# Mutating a minibinder against an acetyltransferase

The target was a GCN5 family N-acetyltransferase from Lactobacillaceae.

Target sequence: MEMDFKCKAFDQLSSKELFAIYQERVAVFVVEQECAYQEVDPDDLKAYHLFSRDNQGEIVAYARLIPTDDETARLGRVLVNKKYRQQGHATELVTEAIKQTKFLFPKSATLAIQAQYYLRAFYASFGAQIVSEPYLEDNIKHVDMTLKLK

Starting binder sequence: MDEYERLFEELVEKFGFDEDEKELFKKILEFAKEGKDRKALYMLSQYAAVYDTPRSSRIAEIVEEFIKRRR

Structure prediction before any mutation:
Amino acid sequence: MEMDFKCKAFDQLSSKELFAIYQERVAVFVVEQECAYQEVDPDDLKAYHLFSRDNQGEIVAYARLIPTDDETARLGRVLVNKKYRQQGHATELVTEAIKQTKFLFPKSATLAIQAQYYLRAFYASFGAQIVSEPYLEDNIKHVDMTLKLK
Amino acid sequence: MDEYERLFEELVEKFGFDEDEKELFKKILEFAKEGKDRKALYMLSQYAAVYDTPRSSRIAEIVEEFIKRRR
């Protein structure tokens, strides 16, 4: 399936788009992962929401890009809908996130990623480099990675 | 060999893990063995979302079913 991505600031989202995004984020990060927490947080208000939908309006792939300074967006909430896995959509999503970050910061752009250590190779395949020592967050090993985009 | 170690060896034999997958699944099954199912499922869900292939999805399904069946 050819992906059709939208990238919108929070205030540019329609109510139905926001509903679909939160429905899918909760399905993955709260229900699938069995992790009760405040998944909808204030960072959503300043983020750019990157997503694609199927013909029924259900989210296929989603991520958010949070500007943290004049050159940097932090990638977070990376998901592929469980129904649409097995098709390489995560690669398409990150490729699009890179494009959107360059658009946001046309002079000099950096994509920042807080990655689970065990999944670092996936982000490295896009050229992201480790910029921290491994550290524990909630007893799970992580590293900080950045991708300089120019 | 306990049931967690047996599952790990079966996954390696059936799917052929690289070194990152070996580290990841050892940790996932360690959390599950310790009764920390939420952490195991979190790591598993992230693996399935990131790699997003038929192979990774099948591995994730097997491990998820194993974790949940024990409850």
């Amino acid at each position: 399936m050819e992906m059709d991505f939208k990238c919108k600031a929070f205030d540019q989202l329609s109510s139905k788009e926001l509903f679909a995004i939160y429905q899918e984020r909760v399905a993955v990060f709260v229900v699938e992962q069995e992790c009760a927490y405040q998944e909808v947080d204030p960072d959503d208000l300043k983020a750019y929401h990157l997503f694609s939908r199927d013909n029924q309006g259900e989210i296929v792939a989603y991520a958010r890009l949070i500007p943290t300074d004049d050159e940097t967006a932090r990638l977070g909430r990376v998901l592929v809908n469980k129904k649409y896995r097995q098709q390489g959509h995560a690669t398409e999503l990150v490729t699009e996130a890179i494009k959107q970050t360059k658009f946001l910061f046309p002079k000099s752009a950096t994509l920042a990623i807080q990655a689970q250590y065990y999944l670092r190779a996936f982000y490295a395949s896009f050229g992201a480099q480790i910029v921290s020592e491994p550290y524990l967050e909630d007893n799970i090993k992580h590293v900080d990675m950045t991708l300089k985009l120019k | 060999m306990d049931e967690y170690e047996r599952l790990f060896e079966e996954l390696v034999e059936k799917f052929g893990f690289d070194e990152d997958e070996k580290e990841l699944f050892k940790k996932i099954l360690e959390f599950a063995k310790e009764g920390k199912d939420r952490k195991a499922l979190y790591m598993l869900s992230q693996y399935a979302a990131v790699y997003d292939t038929p192979r990774s999805s099948r591995i994730a399904e097997i491990v998820e079913e194993f974790i949940k069946r024990r409850r």

All structures and outcomes described here came from computation, not from experiment.

## Step 1: L41F and Y42K

Following L41F and Y42K, the target was predicted to be bound about as well as by the parent sequence, the best design so far. Both new side chains kept their predecessors' partners: target Gln33 and Glu34 for Phe41, and target Gln33 and Ile140 for Lys42. The pair was not kept.

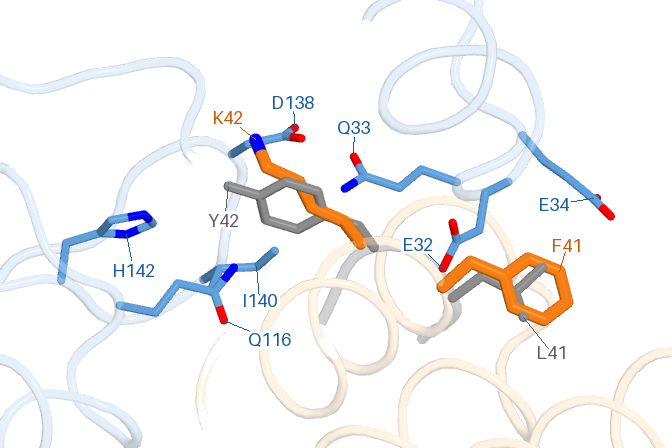
L41F and Y42K, with old side chains gray, new ones orange, and target residues, including Gln33, Glu34 and Ile140, blue. Only one of the repeated predictions is pictured each time, with dashes for its possible hydrogen bonds; only those that persist from model to model count as bonds in the text.

## Step 2: L41Q and T53V

With L41Q and T53V, predicted affinity decreased sharply, and both were discarded. The variant could not be placed reliably on the target, so contacts offered no explanation.

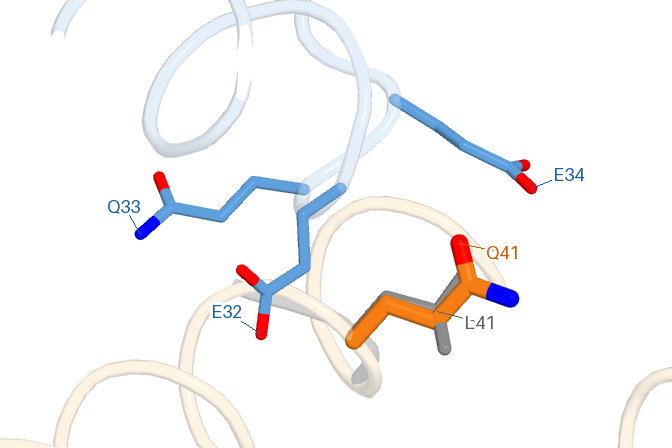
L41Q, laid onto the earlier pose, beside target Gln33 and Glu34.

## Step 3: L24G and L41F

The binder was changed by L24G and L41F, and what followed was enhanced binding in the model. Gly24 gave up most of leucine's contact with target Tyr118, which now met binder Asp20 and hydrogen-bonded to the backbone of binder Met43. Phe41 still lay against target Gln33 and Glu34. Removing bulk may have let the tyrosine settle closer, but neither mutation was tested alone. Both entered the parent sequence.

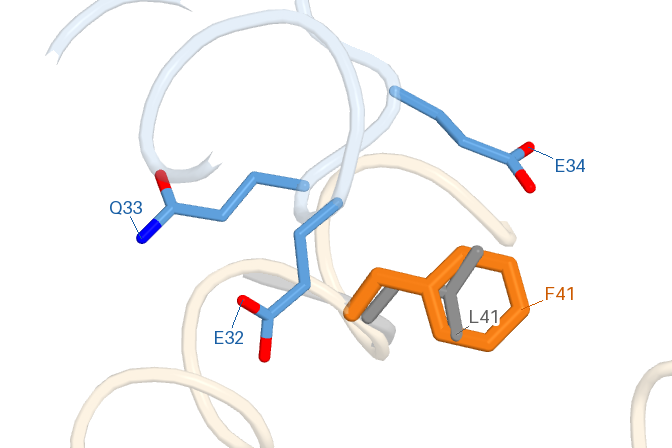
L41F beside target Glu32, Gln33 and Glu34.

## Step 4: V50L

When V50L was made, predicted binding went up greatly. Valine had rested against target Phe122, whereas the longer leucine also reached target Leu119 and Tyr123. Fuller burial of this hydrophobic patch probably accounted for the gain, and the mutation was kept.

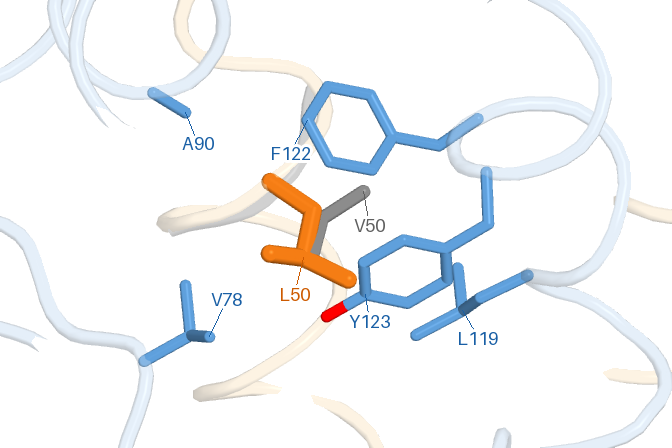
V50L among target Leu119, Phe122 and Tyr123.

## Step 5: E23Q and Y42G

Following E23Q and Y42G, the target was predicted to be bound far worse than by the parent sequence. Neutral Gln23 lost the salt bridge to target Lys141. Gly42, lacking a side chain, lost the packing against target Gln116 and Ile140 and the hydrogen bond to target His142. Either mutation could have been responsible, and both were dropped.

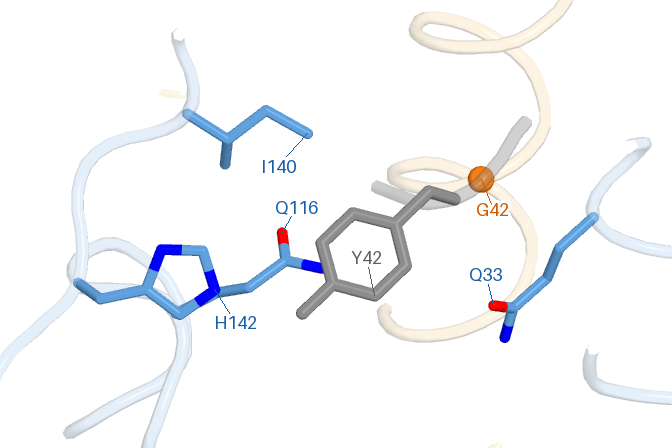
Y42G near target Gln116, Ile140 and His142.

## Step 6: R38I and Y42L

With R38I and Y42L, computed affinity fell steeply. Ile38 touched target Cys35 but could not replace arginine's salt bridge to target Asp138. Leu42 held on to target Ile140 while losing Gln116 and His142. Purely hydrophobic side chains seemed a poor match for this largely polar surface, and neither was retained.

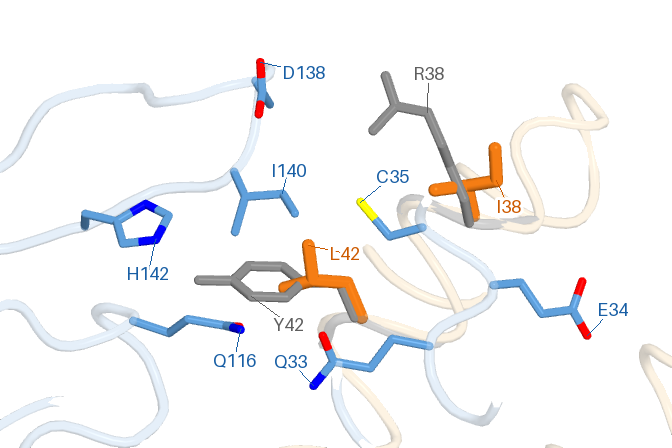
R38I and Y42L near target Cys35, Asp138 and Ile140.

## Step 7: R38V and K39I

The binder was changed by R38V and K39I, which impaired modelled binding. Arg38 and Lys39 had each paired with the negative charge of target Asp138. Their replacements lay against target Cys35 and Ile140, respectively, which apparently did not repay the lost attraction. The parent sequence stood.

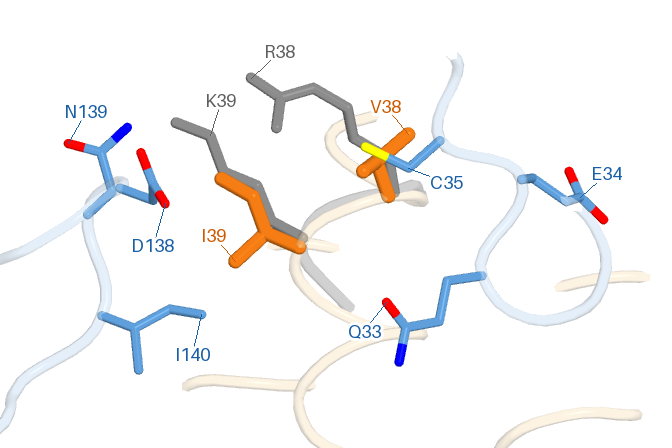
R38V and K39I near target Cys35, Asp138 and Ile140.

## Step 8: D37K

When D37K was made, predicted binding went down, and the mutation was set aside. Binder Asp37 had been close to the like charge of target Glu34, so a reversal might have seemed helpful, yet lysine only grazed that residue. The local contacts did not explain the decline.

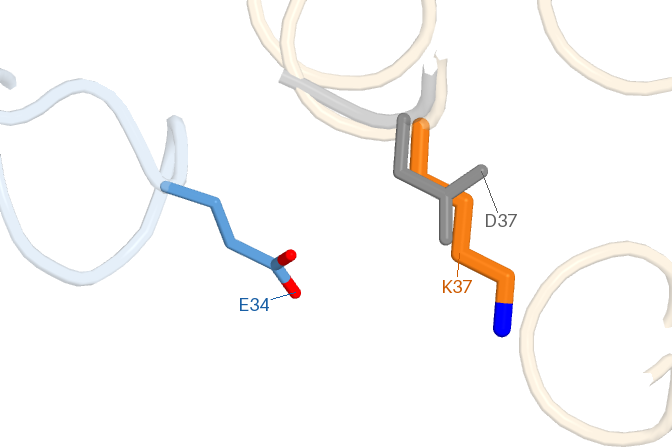
D37K beside target Glu34.

## Step 9: Y42K and T53S

Following Y42K and T53S, the target was predicted to be bound better than by the parent sequence, and both were adopted. Lys42 lost tyrosine's hydrogen bond to target His142, but lay along target Gln33 and Ile140 and made a backbone hydrogen bond to target Gln116. Ser53, like threonine, scarcely met target Gln86. Y42K had brought no gain alongside L41F in step 1, so its value may have depended on the surrounding sequence.

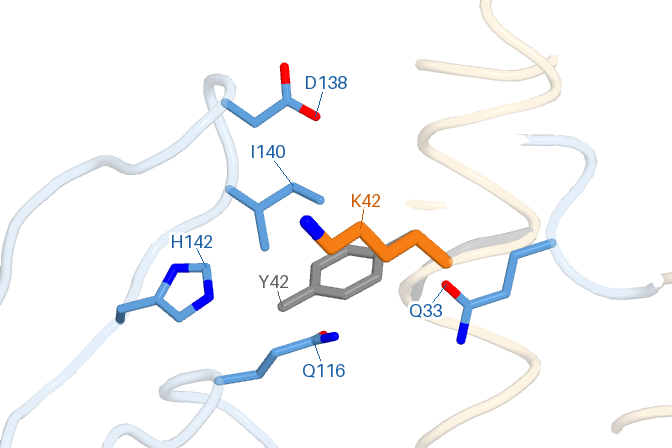
Y42K among target Gln33, Gln116 and Ile140.

## Step 10: D20N and A49Y

With D20N and A49Y, expected affinity decreased. Asn20 made a hydrogen bond to target Arg120 where aspartate had made a salt bridge. Tyr49 reached much further than alanine, contacting target Val28, Phe29, Val78, Leu79, Val80 and Arg85. The lost charge may have outweighed this packing, or the ring may have been too bulky. Neither mutation was kept.

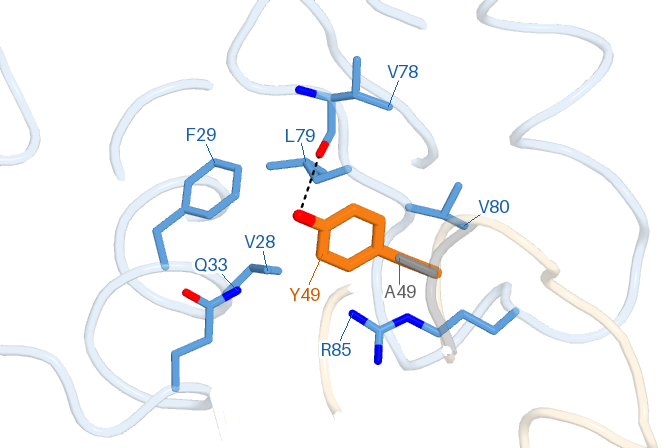
A49Y among target Val28, Phe29, Val78, Leu79 and Arg85.

## Step 11: Q46E

The binder was changed by Q46E, and severe impairment of binding was predicted. Gln46 had hydrogen-bonded to the backbone of target Val78, whereas glutamate merely brushed target Thr91. A carboxylate cannot donate a hydrogen bond as an amide can, and its charge is costly to bury, which may explain the loss. Glutamine stayed.

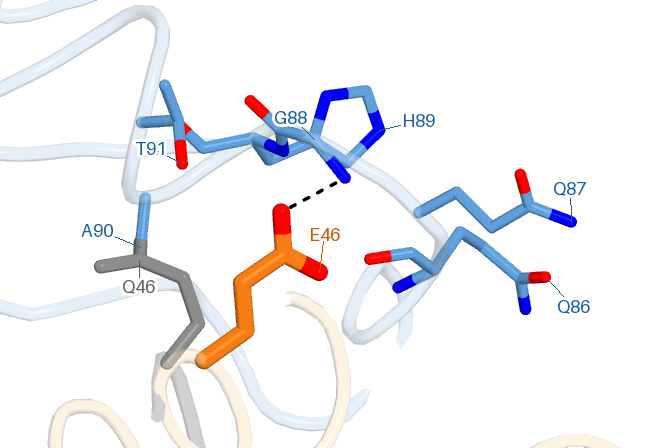
Q46E, with the old binder laid onto the new pose, near target Ala90 and Thr91.

## Step 12: S53T

When S53T was made, computed binding stayed about the same, and serine remained. Both side chains only skimmed target Gln86. Since this reversal made little difference, the gain in step 9 probably came from Y42K.

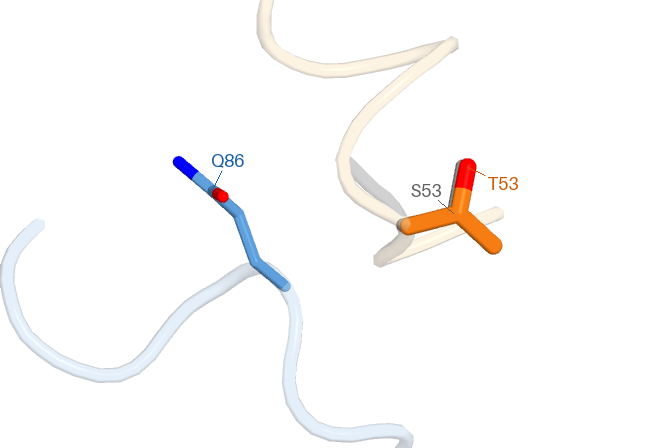
S53T beside target Gln86.

## Step 13: A49P

Following A49P, predicted binding was far worse than that of the parent sequence, and the mutation was rejected. No dependable model of the complex emerged. Proline lacks the backbone hydrogen needed within a helix, so it may have distorted the binder's third helix, which carried much of the interface.

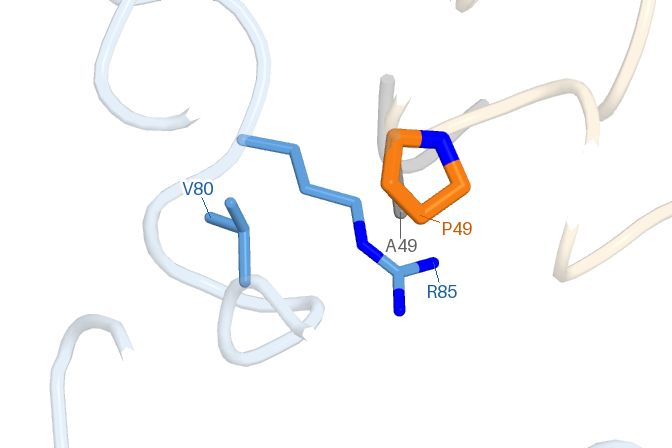
A49P, laid onto the earlier pose, near target Val80 and Arg85.

## Step 14: R38E and Y47F

With R38E and Y47F, predicted affinity dropped sharply, and the pair was discarded. Binder Arg38 had paired with target Asp138, and binder Tyr47 had lain against target Tyr118 and Leu119. Repulsion between the new glutamate and that aspartate was plausible, but the variant's placement was too uncertain to show it, and the lost hydroxyl could also have mattered.

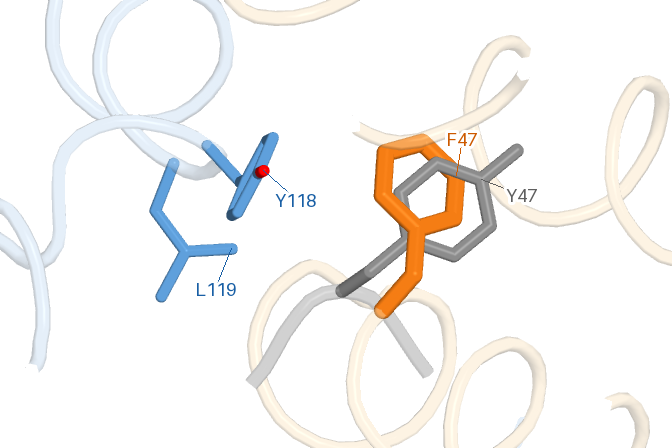
Y47F beside target Tyr118 and Leu119.

## Step 15: D20P

The binder was changed by D20P, and modelled binding suffered. Proline lost the salt bridge to target Arg120, although binder Glu23 took up that partner. Together with step 10, this suggested that a negative charge was useful here, though proline might also have strained the helix. Aspartate was retained.

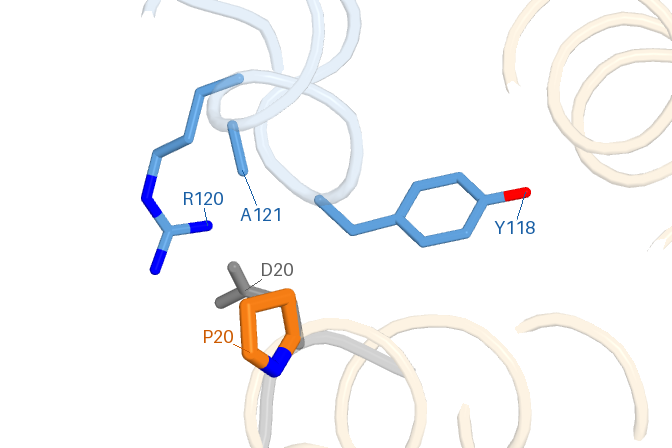
D20P near target Tyr118 and Arg120.

## Step 16: A49I and Y51M

When A49I and Y51M were made, predicted binding went up, and both joined the parent sequence. Where alanine had hardly reached the target, Ile49 nestled against target Val78, Leu79 and Arg85. Met51 kept tyrosine's contact with target Phe122 but not with Leu119. The added packing may have helped, although this step could not separate the mutations.

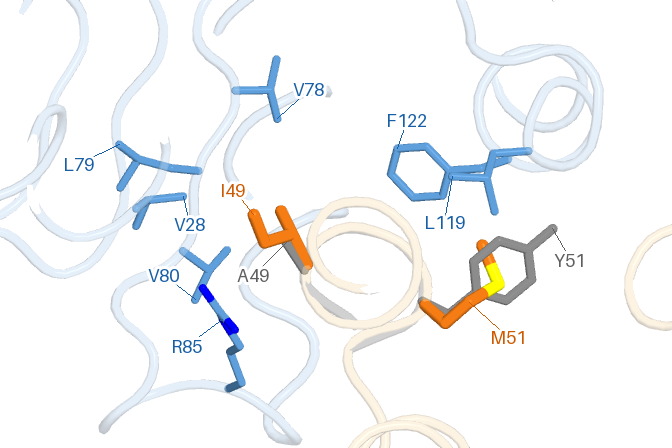
A49I and Y51M near target Val78, Leu79, Arg85 and Phe122.

## Step 17: G24M and I49A

Following G24M and I49A, the target was predicted to be bound less well than by the parent sequence, which was left unchanged. Met24 gained contact with target Tyr118 and Leu119, while Ala49 surrendered the packing against target Val78, Leu79 and Arg85. This fitted a useful role for isoleucine, but renewed bulk at binder position 24 could also have contributed.

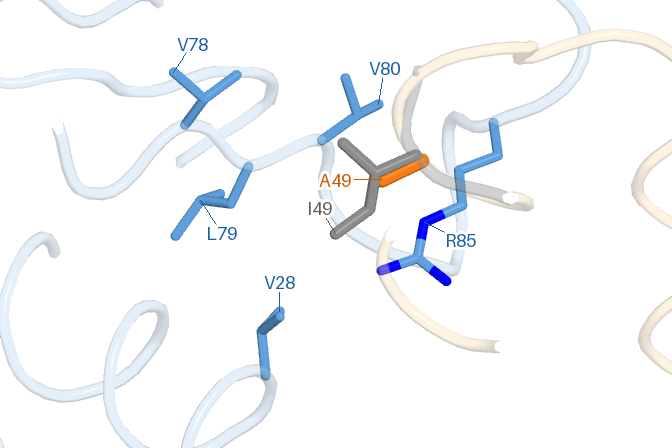
I49A near target Val78, Leu79 and Arg85.

## The design with L24G, L41F, Y42K, A49I, V50L, Y51M and T53S

The best design overall came from step 16 and was predicted to bind far better than the starting binder, with a confidently modelled interface.

Final binder sequence: MDEYERLFEELVEKFGFDEDEKEGFKKILEFAKEGKDRKAFKMLSQYAILMDSPRSSRIAEIVEEFIKRRR

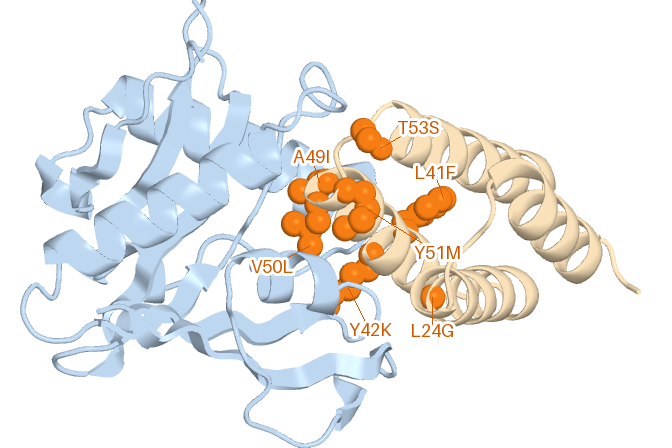
The final complex, with the target pale blue, the binder pale orange, and side chains that differ from the start as orange spheres.

## What the target wanted from a binder

The predictions favored hydrophobic side chains at the end of the binder's third helix. The clearest case was Leu50, against target Leu119, Phe122 and Tyr123. Ile49, against target Val78 and Leu79, was favored together with Met51. Elsewhere on that helix, they favored neutral Gln46 and probably Lys42, lying between target Gln33 and Ile140. Binder Phe41 and Gly24 were supported only as a pair.

The favored designs also kept complementary charges: binder Arg38 and Lys39 for target Asp138, binder Asp20 for target Arg120, and binder Glu23 for target Lys141. Binder Asp52 hydrogen-bonded to the target backbone from Gln86 to Ala90, and binder Ser45 to target Glu32 and Gln33, although neither was tested by mutation.

The predictions disfavored binder glutamate at position 46, proline at 20 or 49, and lysine at 37. On the less direct evidence of paired mutations, they also disfavored removing the complementary charges, glutamine at 41, and glycine or leucine at 42.